Substitutions in a minibinder against Rrf1

The target was the protein Rrf1 from Nitratidesulfovibrio vulgaris.

Target sequence: MPARILVVQEDPDIAAYLVSLFRQAGYKADAATEGPDAVEMVQASRPDVVFLDLALPQRWGPRFYSWMVTQPGCGNVPVVLVTDFAGLELMVPNAVGTVDKPFDPVLLLALVDRALATYAKGTPDTPDTTGAPAPDNR

Starting binder sequence: MKLELLQAKLVKDKNGKEYVILAVKIIEDGKVVYTRAVYEVPIDDPDNPESLEGYYANEEVVEIEPISEEVRKLLKKLAKEAYKKLQ

Nothing was measured at the bench; every structure and every effect on binding was predicted by a model.

The first mutant changed binder isoleucine 21 to alanine and behaved, in the prediction, as an improved binder. On the second strand, Ile21 had rested against target Phe85, Gly87 and Leu90, whereas Ala21 reached only Leu90. Since contacts were lost, the branched side chain may have been too bulky to let the binder settle against the target. This mutant became the working design.

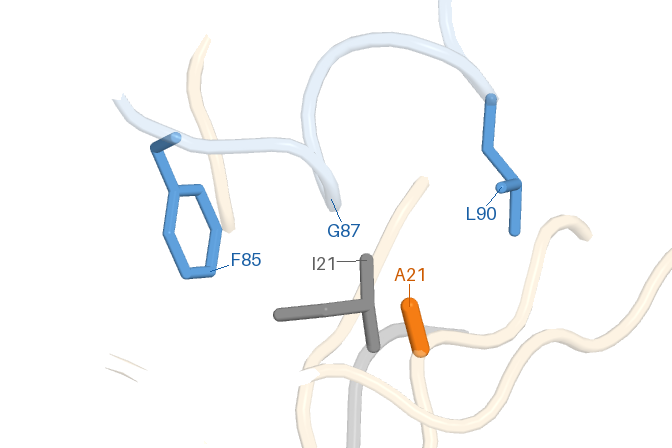
Binder isoleucine 21 to alanine, with the old side chain in gray, the new one in orange, and target Phe85, Gly87 and Leu90 in blue. These views use one predicted model apiece and draw its polar contacts as dashes; a bond that most other predictions lack is treated as absent in the text.

By the model's reckoning, changing tyrosine 56 to lysine and glutamate 63 to aspartate gave a far stronger binder than the working design. Position 56, on the fourth strand, held no consistent contact immediately before or after. On the fifth strand, Glu63 had lain against target Arg59, and the shorter Asp63 formed a salt bridge with it. Binder Glu40 also gained a hydrogen bond to the backbone of target Gly87. Better charge pairing was a plausible cause, although neither substitution was tested alone. Both were carried forward.

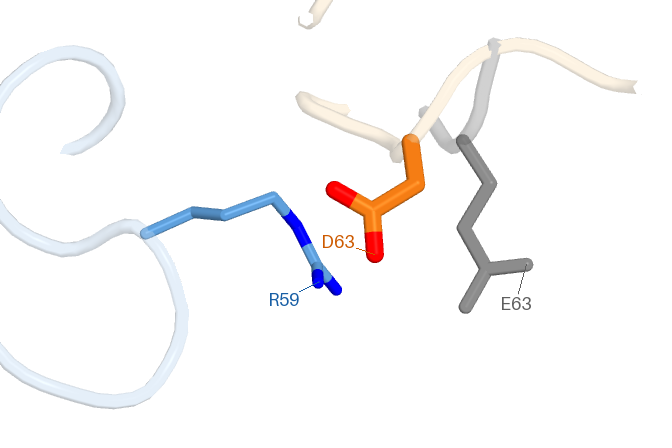
Binder glutamate 63 to aspartate, shown with target Arg59.

For valine 11 to serine with glycine 54 to valine, the predicted outcome was a large loss of affinity. Val11, on the first strand, had covered target Ala86, and Gly54, on the fourth, had grazed target Met91. The mutant could not be placed reliably on the target, so its contacts were unknown. Serine may have weakened a nonpolar contact, or valine may have crowded a spot that suited glycine. Neither was kept.

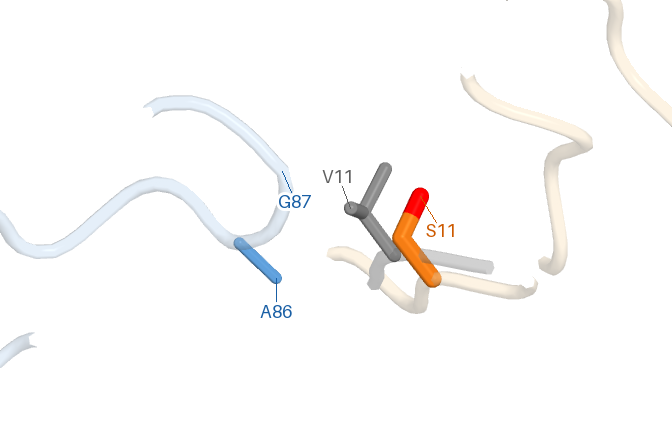
Binder valine 11 to serine, shown with target Ala86 and Gly87.

Valine 61 to arginine and valine 62 to glutamine, both on the fifth strand, amounted to a probable severe impairment. Val61 had nestled against target Arg59, Pro62 and Arg63, with a hydrogen bond from its backbone to Arg59, while Val62 had only brushed Arg59. No trustworthy arrangement emerged for the new complex. Repulsion between Arg61 and the target's arginines was a reasonable guess, and the working design stayed as it was.

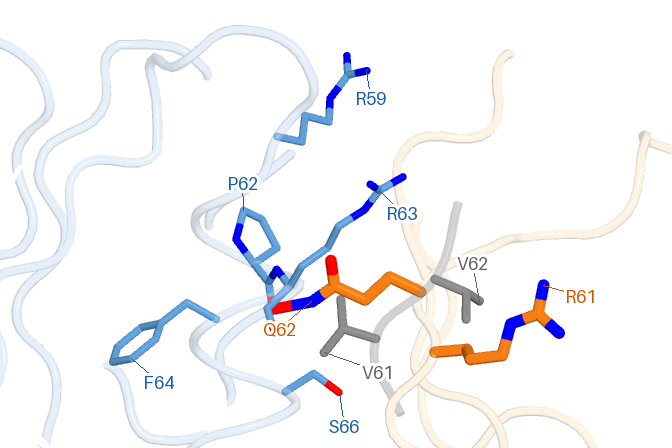
Binder valine 61 to arginine and valine 62 to glutamine, with the old binder overlaid on the new pose beside target Arg59, Pro62, Arg63, Phe64 and Ser66.

When the binder took on arginine 36 to glutamate and glutamate 53 to valine, its engagement was expected to be greatly impaired. Arg36, on the third strand, had hydrogen-bonded to the backbone of target Leu90 and leaned on Pro93. Glu53, on the fourth, had lain across target Arg59, Leu88 and Met91. The new binding geometry was too uncertain to interpret, but glutamate could not donate arginine's hydrogen bond and valine lacked glutamate's reach. Either might have contributed, and both were dropped.

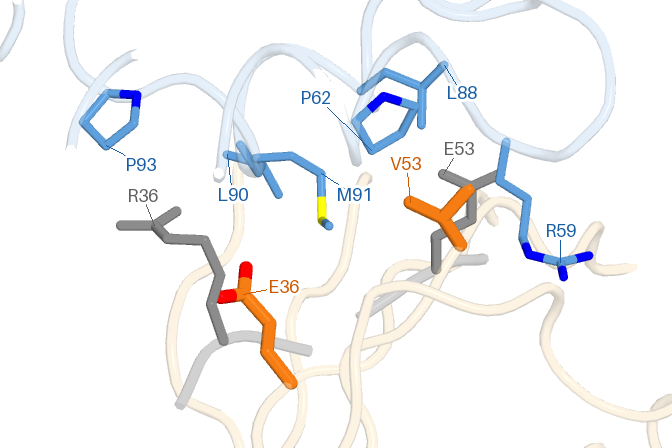
Binder arginine 36 to glutamate and glutamate 53 to valine, shown with target Arg59, Pro62, Leu88, Leu90, Met91 and Pro93.

The mutant combining lysine 9 to aspartate with valine 11 to phenylalanine behaved as a compromised binder in the model. Lys9, on the first strand, had touched target Leu90 and formed a salt bridge with Glu89; Asp9 instead set a negative charge beside that glutamate. Phe11 kept the contact with target Ala86 and added Gly87. Charge repulsion offered the simplest explanation, though the ring may have shared the blame. The pair was discarded.

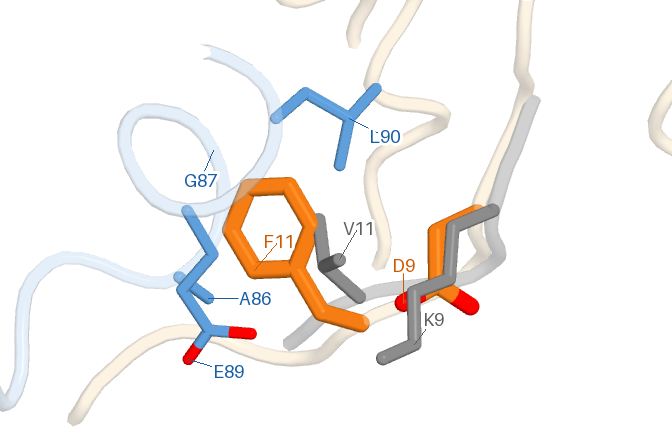
Binder lysine 9 to aspartate and valine 11 to phenylalanine, shown with target Ala86, Gly87, Glu89 and Leu90.

As the model judged it, glutamate 40 to arginine with glutamate 59 to glycine made a stronger binder than the working design. On the third strand, Glu40 had hydrogen-bonded to the backbone of target Gly87. Arg40 bonded instead to the backbone of Ala86 and lay against Phe85, which binder Leu52 now also touched. Binder position 59, on the fifth strand, made no lasting contact in either form. A long hydrogen-bond donor appeared to suit this target loop, although an indirect effect of glycine could not be excluded. Both substitutions entered the working design.

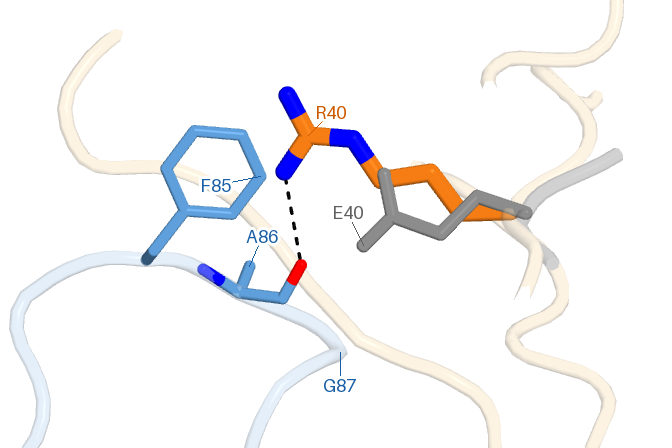
Binder glutamate 40 to arginine, shown with target Phe85, Ala86 and Gly87.

For arginine 40 to isoleucine with glutamate 53 to tyrosine, the prediction was essentially no change in affinity. Ile40 gave up arginine's hydrogen bond and its contact with target Phe85, merely skimming Ala86 and Gly87. Tyr53 retained target Arg59, Leu88 and Met91 and extended to Pro62. A loss at one site may have offset a gain at the other, or both may have mattered little. Neither was adopted.

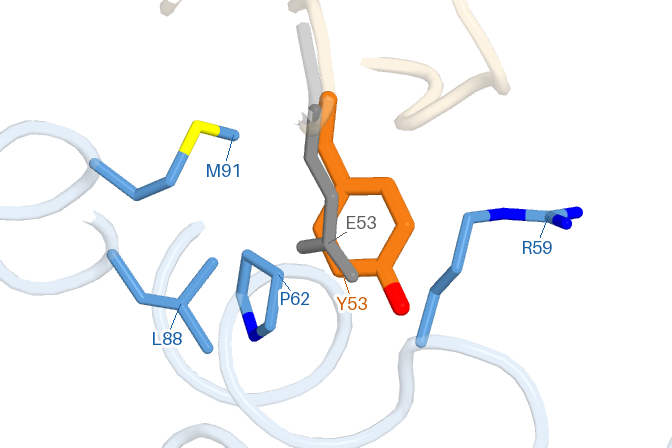
Binder glutamate 53 to tyrosine, shown with target Arg59, Pro62, Leu88 and Met91.

Glutamine 7 to tyrosine with leucine 52 to tyrosine was computed to be an impairment. Position 7, on the first strand, still met target Leu90. On the fourth, Tyr52 kept leucine's contacts with target Phe85, Gly87 and Leu88 and added a hydrogen bond to the backbone of Ala86. However, binder Arg36, Arg40 and Glu53 lost touch with target Pro93, Phe85 and Leu88, respectively. The larger rings may have displaced their neighbors, at a cost that a new salt bridge from binder Lys14 to target Asp84 did not repay. The mutant was set aside.

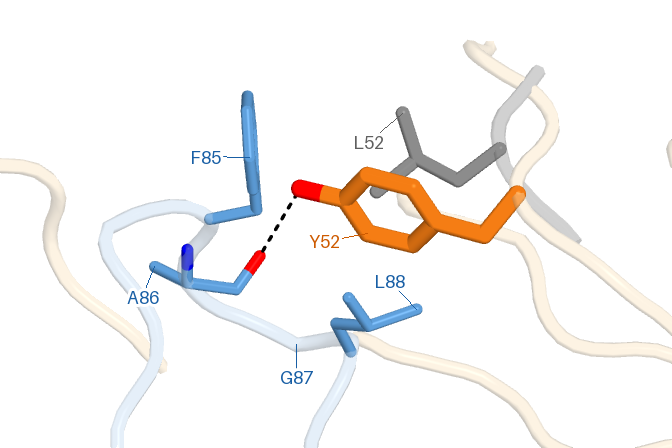
Binder leucine 52 to tyrosine, shown with target Phe85, Ala86, Gly87 and Leu88.

With valine 11 to tyrosine alone, engagement was expected to be slightly impaired. Like valine, Tyr11 touched target Ala86 and Gly87, and it also hydrogen-bonded to Glu89. Meanwhile binder Lys9 lost its salt bridge to that glutamate, and Ala21 parted from target Leu90. The new bond seemed to come at the expense of more useful contacts, and Val11 was retained.

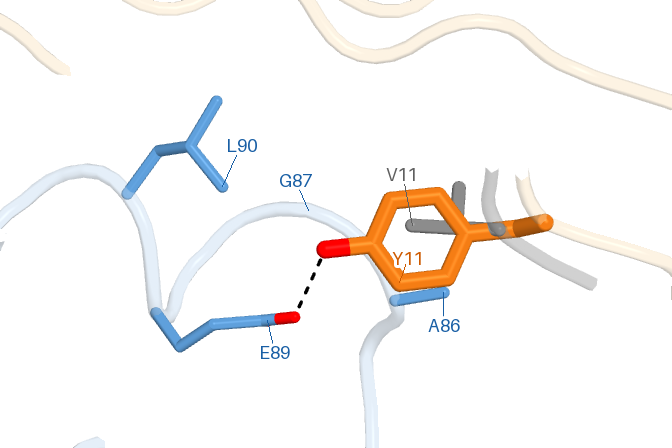
Binder valine 11 to tyrosine, with the old binder overlaid on the new pose beside target Ala86, Gly87, Glu89 and Leu90.

The tyrosine 55 to isoleucine mutant behaved, in the model, as a binder equivalent to the working design. Tyr55, on the fourth strand, had spanned target Pro62, Ser66 and Met91 and hydrogen-bonded to the Met91 backbone. Ile55 kept only the packing against Met91, which binder Arg36 now also reached. The ring and hydroxyl appeared dispensable, but with nothing gained, Tyr55 stayed.

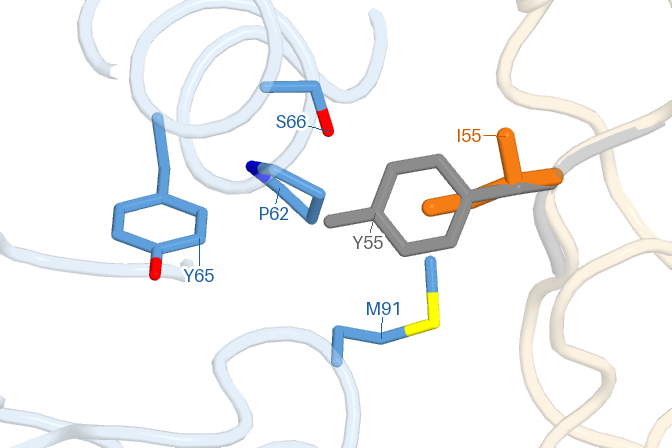
Binder tyrosine 55 to isoleucine, shown with target Pro62, Tyr65, Ser66 and Met91.

By the model's estimate, the arginine 36 to isoleucine mutant was about as good a binder as the working design. Ile36 remained against target Pro93 without the hydrogen bond to Leu90. Losing that bond was therefore unlikely to explain the earlier result for Glu36 with Val53, leaving the negative charge, the valine or their combination as suspects. Arg36 was kept.

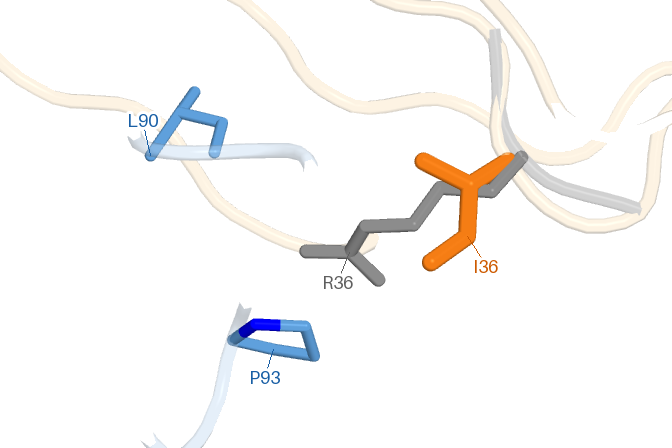
Binder arginine 36 to isoleucine, shown with target Leu90 and Pro93.

For isoleucine 64 to aspartate, the predicted outcome was no appreciable change in affinity. This binder loop position had no persistent contact with either side chain, which probably explained its tolerance. Elsewhere, binder Lys14 gained a salt bridge with target Asp84, while Val61 lost its backbone hydrogen bond to target Arg59. The working design was unchanged.

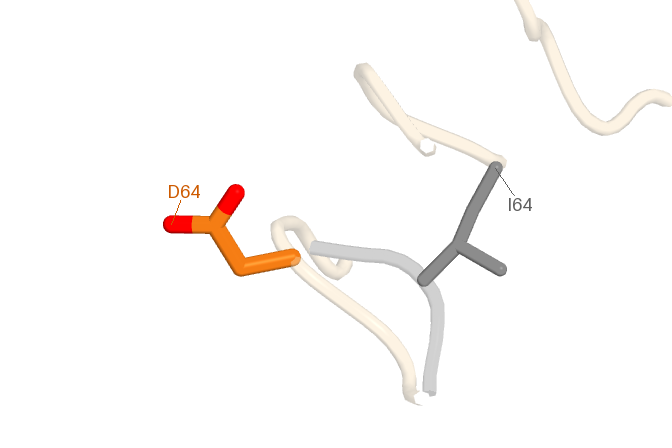
Binder isoleucine 64 to aspartate, with the old binder overlaid on the new pose and no target residue near enough to draw.

Asparagine 15 to lysine with tyrosine 55 to valine came out as a probable wash. Position 15, in a loop, had no regular partner on the target before or after. Val55 lost tyrosine's hydrogen bond and only glanced off target Ser66 and Met91, while binder Arg36 again picked up Met91, perhaps compensating. Neither substitution was carried forward.

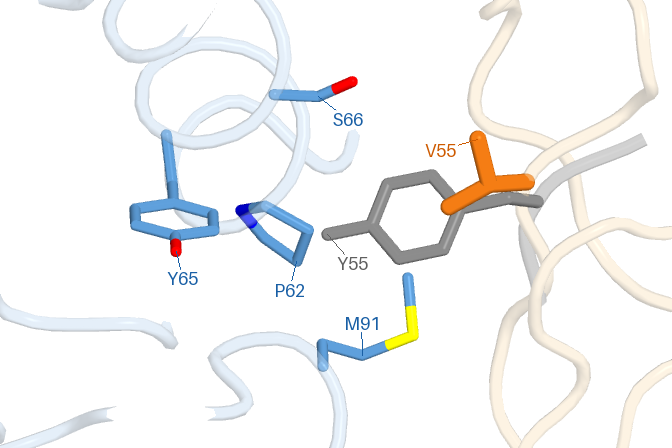
Binder tyrosine 55 to valine, shown with target Pro62, Tyr65, Ser66 and Met91.

When the binder took on glutamine 7 to glutamate, its engagement was expected to be preserved. Both side chains rested on target Leu90, suggesting that their similar shape mattered more than their charge. New contacts with target Thr129, Thr130 and Gly131, alongside loss of the backbone hydrogen bond from binder Val61, brought no evident net benefit. Gln7 remained.

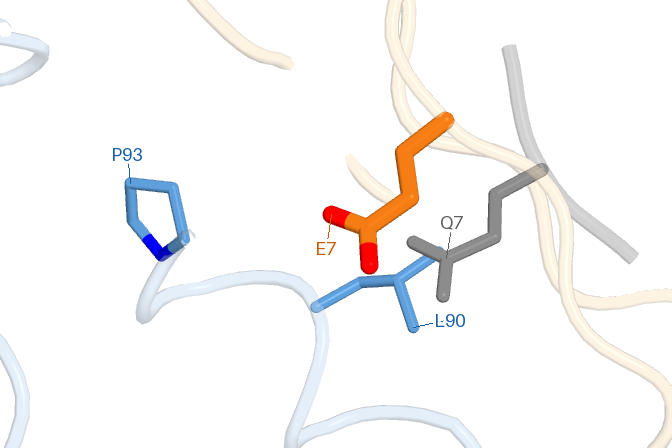
Binder glutamine 7 to glutamate, shown with target Leu90 and Pro93.

The mutant pairing leucine 52 to tyrosine with valine 61 to glutamate behaved as a severely compromised binder in the prediction. Tyr52 touched target Phe85 and Leu88 but not Gly87. Glu61 stayed near target Arg59 and Pro62 but lost Arg63 and the backbone hydrogen bond. Binder Ala21, Arg36 and Glu53 also separated from target Leu90, Pro93 and Arg59, respectively. Despite the nearby arginines, position 61 seemed to need compact nonpolar packing more than an opposite charge, though Tyr52 may also have done harm. Both were rejected.

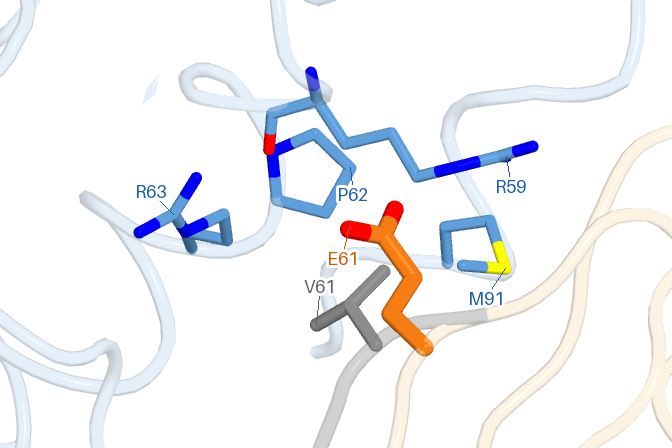
Binder valine 61 to glutamate, shown with target Arg59, Pro62, Arg63 and Met91.

The best design overall was thus the seventh mutant, which carried Ala21, Arg40, Lys56, Gly59 and Asp63. It was predicted to bind far better than the starting design, and its interface was modelled with confidence.

Final binder sequence: MKLELLQAKLVKDKNGKEYVALAVKIIEDGKVVYTRAVYRVPIDDPDNPESLEGYKANGEVVDIEPISEEVRKLLKKLAKEAYKKLQ

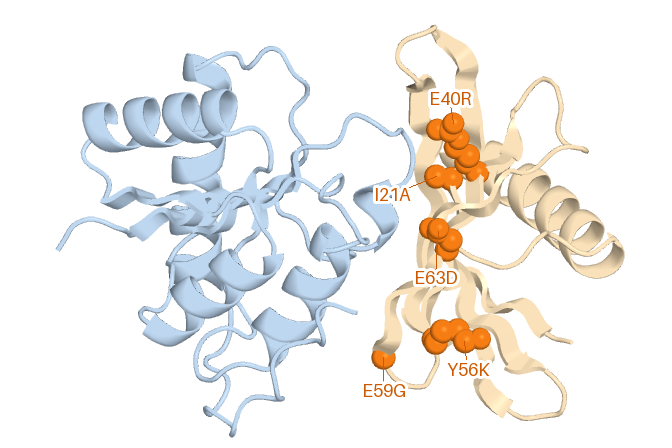
The whole final complex, with the target in pale blue, the binder in pale orange and the side chains that differ from the start as orange spheres.

Taken together, the predictions favored a binder whose strands covered the target from Phe85 to Met91 with modestly sized, largely nonpolar side chains. Binder Gln7, Ala21, Ala23 and Val38 gathered around target Leu90, with alanine preferred to isoleucine at 21, while Val11 and Leu52 met the adjoining target loop and Val61 lay against target Pro62 and its neighboring arginines. Around this packing, the favored designs placed a positive Lys9 by target Glu89, a short acidic Asp63 by target Arg59, a long donor, Arg40, by the backbone of target Ala86, and a far-reaching glutamate or tyrosine at 53. Most of these preferences were inferred from paired substitutions.

Binder positions 36 and 55 tolerated isoleucine despite losing hydrogen bonds, and loop positions 15 and 64 accepted charge. The predictions disfavored tyrosine at 11 slightly. They went more strongly against pairs that included an acid at 9 or 36, either charge at 61, tyrosine at 7 or 52, serine or phenylalanine at 11, or valine at 53 or 54. Extra contacts from a larger side chain brought no predicted advantage when neighboring contacts were lost in exchange.